# A nanobody against ribosomal protein uL23

Our target was bacterial large ribosomal subunit protein uL23: MKLAVILKRAILTERSVRATPAGVYTFEVDPAATKGEIGAAVERLFKVKVVRVRTAMLEGKTKRVGRLKREITGSRRKKASVRLAPGQTIALFQTEGEGKV

Our starting nanobody, numbered sequentially along the chain: EVQLAESGGGLVEPGGSLRLSCAASGRTISNLVMGWGRQAPGKQRELVATINAGGNTDYVDSVKGRFTISRDNAKNTVYLQMNSLKPEDTAVYYCNASGIDARGNIIDSWGQGTQVTVSS

This is the structural model for those sequences.
Amino acid sequence: MKLAVILKRAILTERSVRATPAGVYTFEVDPAATKGEIGAAVERLFKVKVVRVRTAMLEGKTKRVGRLKREITGSRRKKASVRLAPGQTIALFQTEGEGKV
Amino acid sequence: EVQLAESGGGLVEPGGSLRLSCAASGRTISNLVMGWGRQAPGKQRELVATINAGGNTDYVDSVKGRFTISRDNAKNTVYLQMNSLKPEDTAVYYCNASGIDARGNIIDSWGQGTQVTVSS
């Protein structure tokens, strides 16, 4: 089981980013991933201690396909909120591709 | 994306010291967790030292007190000072950068590695 398979991306909305100073980080994860696998993946990838994982299933994206404009729903998505031990953080990148060398 | 270039490896006698350097390019490292991993022949790569954006360090027990990781954000460079080297420290040493970019993409980048050989 590969860590990149478990953690698909970070979810960076206003709400999720506002929670990061309190040690809470939100990810889109493999829908089949368990709370334990998600926690272990975060701990290994970011070198932190995870004290709590909460998950929620999200409805897949709906799109229209074909000339008949039929709607289909994509695969269900799963998000996870991960809380780190006190004093630990996952640094958010301020500016992509910019900065000093 | 971040590119990592390791240097400073070589052959050293037991008890000796080496300082590894990791020059990063393509992105600043100031907000990333930086680390050093090593892979001995026939073994899995293991992370031995990390330093977070705030400067907090962590080490595996086998290297505590002997290895020191540091970062110089102005030079976009990470170092590993290795003292009291033992034959079991022989491995290819890789620099690692991990974090999240502004778009939410997972960063987990490794360099090409530098050989460290500790032999009497």

Every structure and outcome you'll hear about came from computation, not from an assay.

## CDR3 and the target's strands

The first mutant combined D to N at position 101 with G to L at position 104, both in CDR3, and predicted binding was about the same. N101 had no steady contact, where D101 had grazed the target's L12 and F93. L104 kept glycine's backbone hydrogen bond to the target's A10 and packed against A10 and L12. Elsewhere, binder N31 reached target Q94, while binder I100 lost target F27. We kept the starting design.

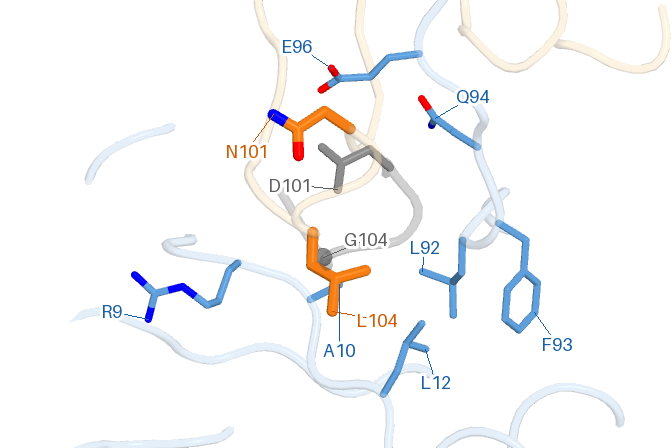
D to N at 101 and G to L at 104 near target A10, L12 and F93, with old side chains gray, new ones orange and target residues blue. Only one of the repeated predictions is pictured each time, with dashes for its possible hydrogen bonds; some don't hold up in repeat predictions, and the text doesn't count them.

With I to W at position 106, the model expected far weaker binding. Isoleucine had rested against the target's R9 and F27, and the mutant had no reliable pose. Perhaps tryptophan was too bulky there.

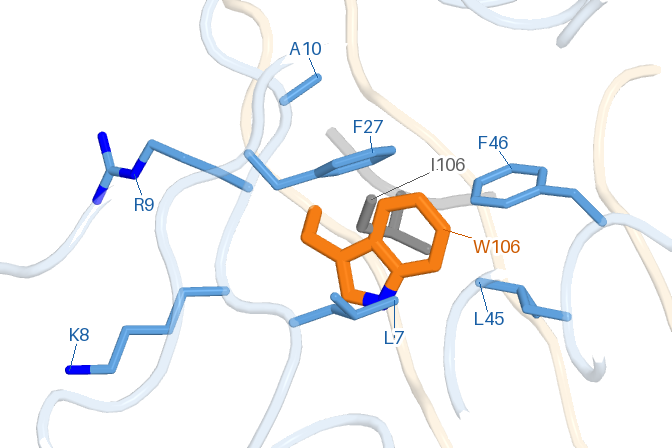
I to W at 106, with target L7, R9 and F27.

Here was the deal with G to I at position 104: predicted binding was far worse. No dependable pose emerged. A branched side chain may have disfavored the backbone shape that let glycine bond with the target's A10.

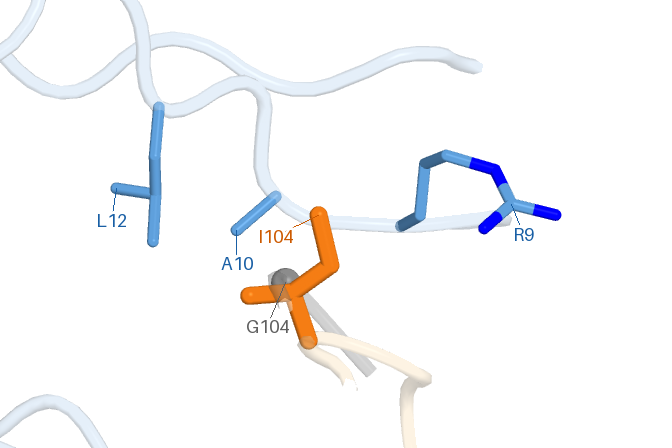
G to I at 104, with target R9, A10 and L12.

## CDR3 from helix to strand

S to R at position 98 made predicted binding stronger. Serine had hydrogen-bonded to the backbone of the target's helical L45. Arginine kept that bond, added another to the R44 backbone and packed against L45, plausibly thanks to its long stem and polar tip. Binder N31 also met target F93. This became the best design so far.

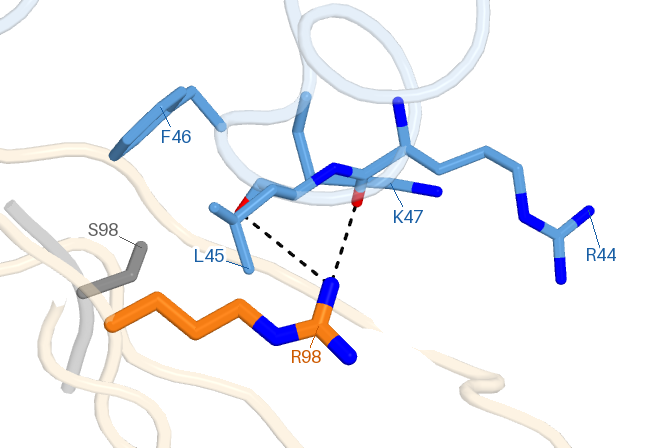
S to R at 98, with target R44, L45 and F46.

With R to F at position 103, binding was expected to stay about the same. Arginine had only brushed the target's L12, and phenylalanine merely brushed R9 and L12, while binder D108 lost its packing against target L45. We left this mutation behind.

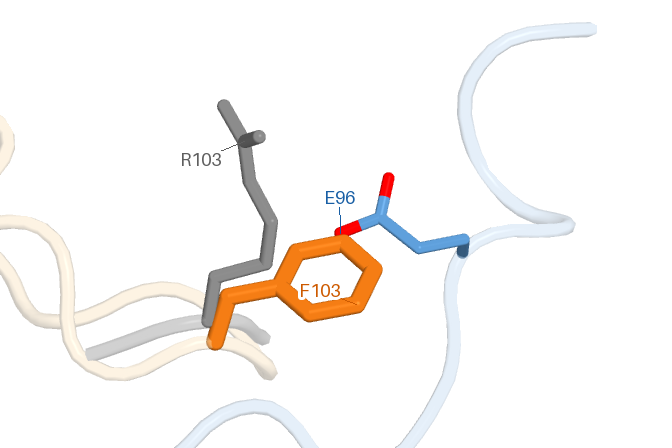
R to F at 103, with target E96.

For R to V at position 103, the prediction was again about the same binding. Valine's backbone hydrogen-bonded to the target's R9, without evident benefit. The position seemed tolerant, and arginine stayed.

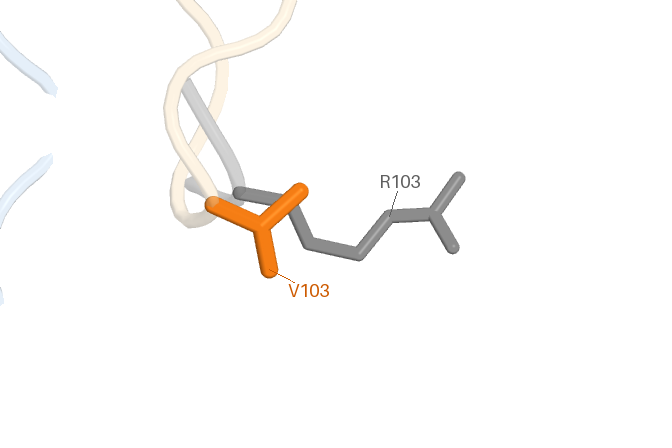
R to V at 103, with no target residue close enough to draw.

G to L at position 104, this time on its own, made predicted binding weaker. Where glycine had bonded to the target's A10, the model gave no trustworthy pose. Leucine had been tolerated earlier alongside N101 and S98, and the contacts didn't explain the difference.

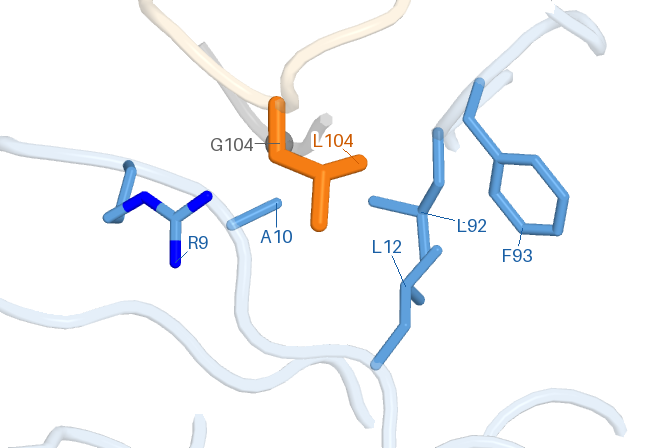
G to L at 104, with target R9, A10 and L12.

## CDR1, CDR2 and the target's loops

With V to L at position 33 and G to K at position 54 together, binding was expected to improve. In CDR1, leucine packed against the target's F46 and K47, which the shorter valine had hardly reached. In CDR2, lysine hydrogen-bonded to the target's G87 backbone, where glycine had made no lasting contact. Binder I100 gained a backbone bond to target A91, though binder N31 lost target F93. We couldn't divide the credit, and both mutations entered the best design so far.

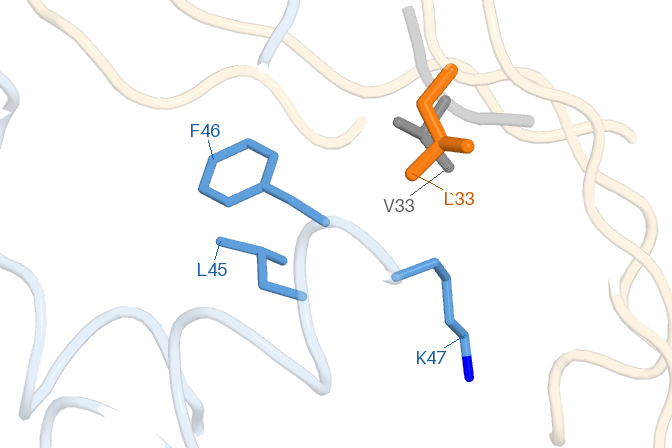
V to L at 33, with target L45, F46 and K47.

Here was the story with R to D at position 27, in CDR1: far worse predicted binding. Arginine had lain against the target's F93, whereas the short, negative aspartate held no steady contact. A new salt bridge between binder D58 and target K47 apparently couldn't compensate, so we kept arginine.

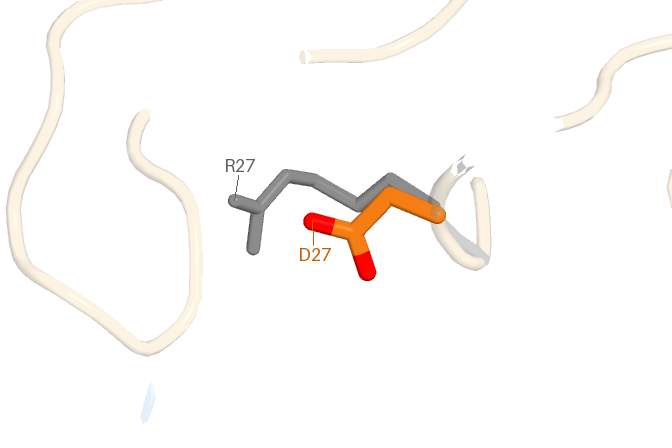
R to D at 27, with the old binder laid onto the new pose and no target residue close enough to draw.

## Along the length of CDR3

R to L at position 98 made predicted binding far weaker, and left no credible pose. Serine and arginine could both hydrogen-bond to the target's L45 backbone. Leucine's side chain could not, which suggested that the site needed a donor.

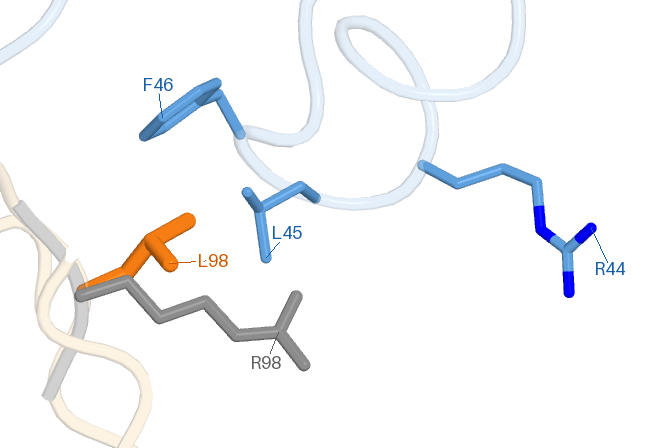
R to L at 98, with target R44, L45 and F46.

With G to A at position 104 plus I to V at position 107, binding was expected to suffer badly. Alanine kept the backbone bond to the target's A10 and packed against A10 and L12, while neither residue at 107 made steady contact. Those contacts didn't explain the drop, and we couldn't assign it to either mutation. Both were set aside.

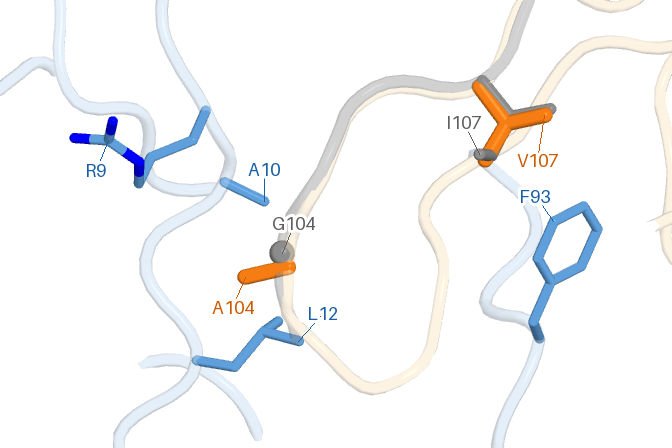
G to A at 104 and I to V at 107, with target A10, L12 and F93.

As for I to A at position 106, the model had it binding far worse. Isoleucine by then lay against the target's L7 and R9, and with alanine the pose was uncertain. Together with the tryptophan mutant, this suggested a need for a medium-sized hydrophobic side chain.

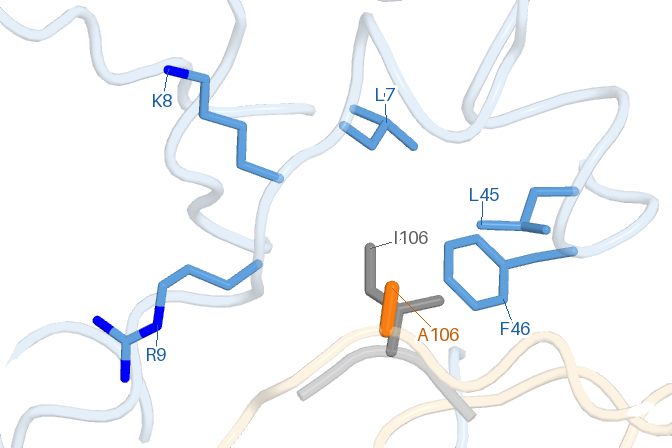
I to A at 106, with target L7, K8 and R9.

A to V at position 102 made no real difference to predicted binding. Valine traded alanine's backbone bond with the target's F93 for packing along F93 through E96, and binder T28 reached target V101. The gains and the loss may have cancelled, and alanine stayed.

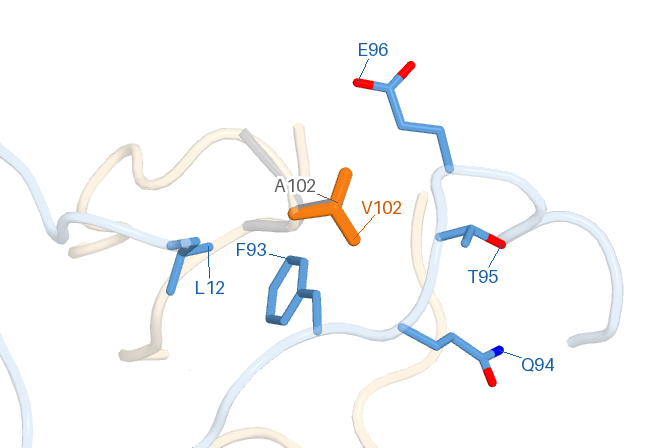
A to V at 102, with target F93, Q94, T95 and E96.

## Around the target's K47, F93 and A10

With T to K at position 50, in CDR2, binding was expected to be severely compromised. Both residues packed against the target's K47, and binder I106 gained contact with target L45. Putting two positive charges side by side was a plausible cause, so threonine remained.

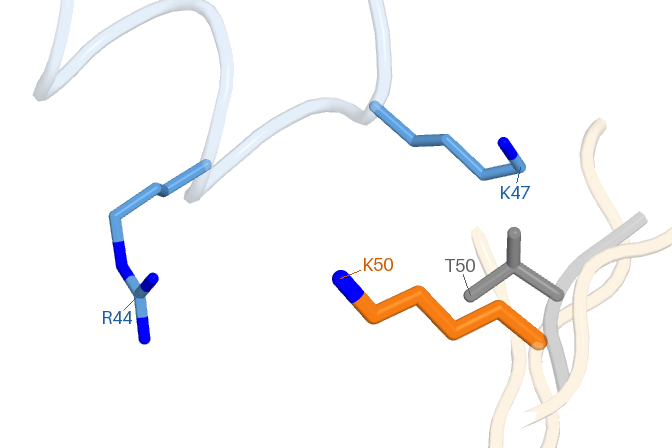
T to K at 50, with target R44 and K47.

Here was the deal with N to I at position 31, in CDR1: predicted binding was far better. Asparagine had only skimmed the target's A91 and L92. Isoleucine packed against A91 and F93, a nonpolar patch that probably suited it better. Binder R27 also gained hydrogen bonds to the backbone of target E96 and E98 and packed against G99, although binder R98 lost its bond to target R44. This became the best design so far.

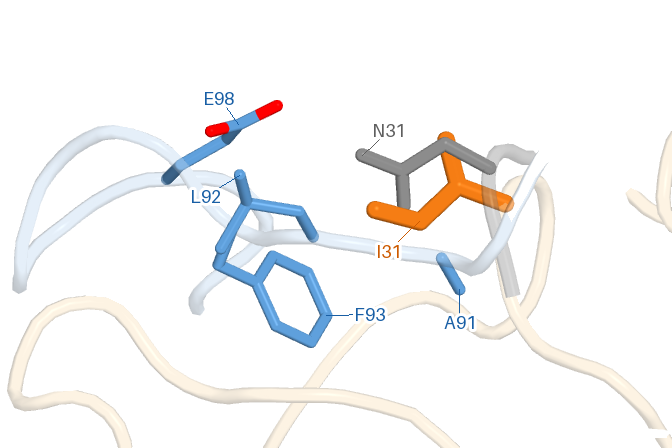
N to I at 31, with target A91, L92 and F93.

G to D at position 104 made predicted binding far weaker. Glycine had still been bonding to the target's A10, and the mutant had no convincing pose. Like the other replacements, aspartate may have restricted the loop's backbone, so we kept glycine.

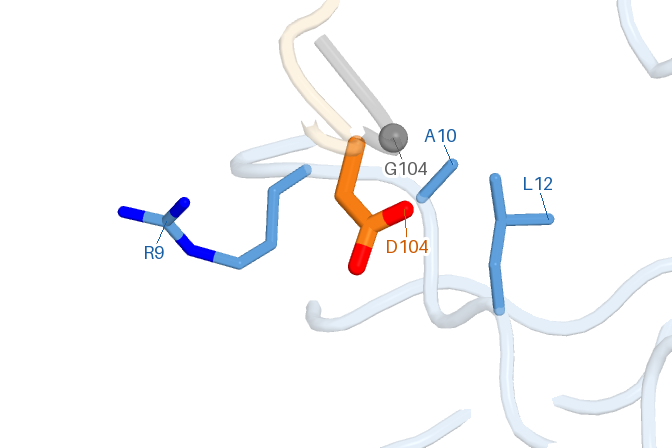
G to D at 104, with target R9, A10 and L12.

## What uL23 asked of a binder

The best design overall carried N to I at 31, V to L at 33, G to K at 54 and S to R at 98. It had a confidently modelled interface and far better predicted binding than the start.

Its sequence was: EVQLAESGGGLVEPGGSLRLSCAASGRTISILLMGWGRQAPGKQRELVATINAKGNTDYVDSVKGRFTISRDNAKNTVYLQMNSLKPEDTAVYYCNARGIDARGNIIDSWGQGTQVTVSS

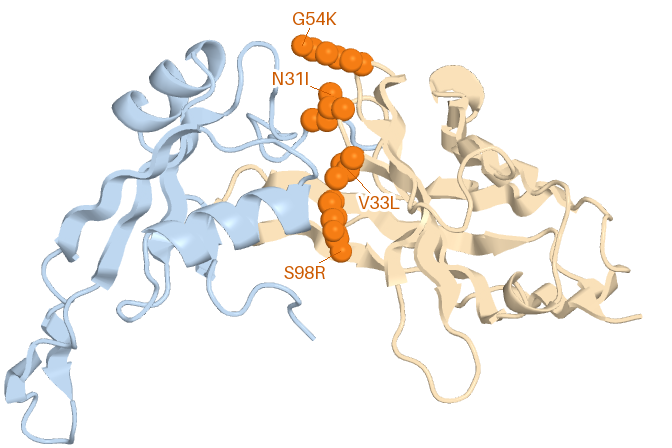
The whole final complex, with the target pale blue, the binder pale orange and side chains that differ from the start as orange spheres.

So what did the predictions favor? At the center sat binder I100, never mutated, packing against the target's A10, F27, F46, I90 and L92 and pairing with the backbone of A91 and F93. Around it, they favored medium-sized hydrophobic side chains: binder I31 against target A91 and F93, and binder I106 against target L7 and R9.

They also favored long hydrogen-bond donors reaching the target's backbone: binder R98 to L45, and binder R27 to E96 and E98 while resting on F93. Binder L33, against target F46 and K47, and binder K54, bonding to target G87, were supported only as a pair.

Binder positions 102 and 103 tolerated the mutations tried, but glycine was the safest choice at 104, since no replacement improved predicted binding. And the predictions argued against aspartate at 27, leucine at 98, a very large or very small side chain at 106, and lysine at 50 beside the target's K47.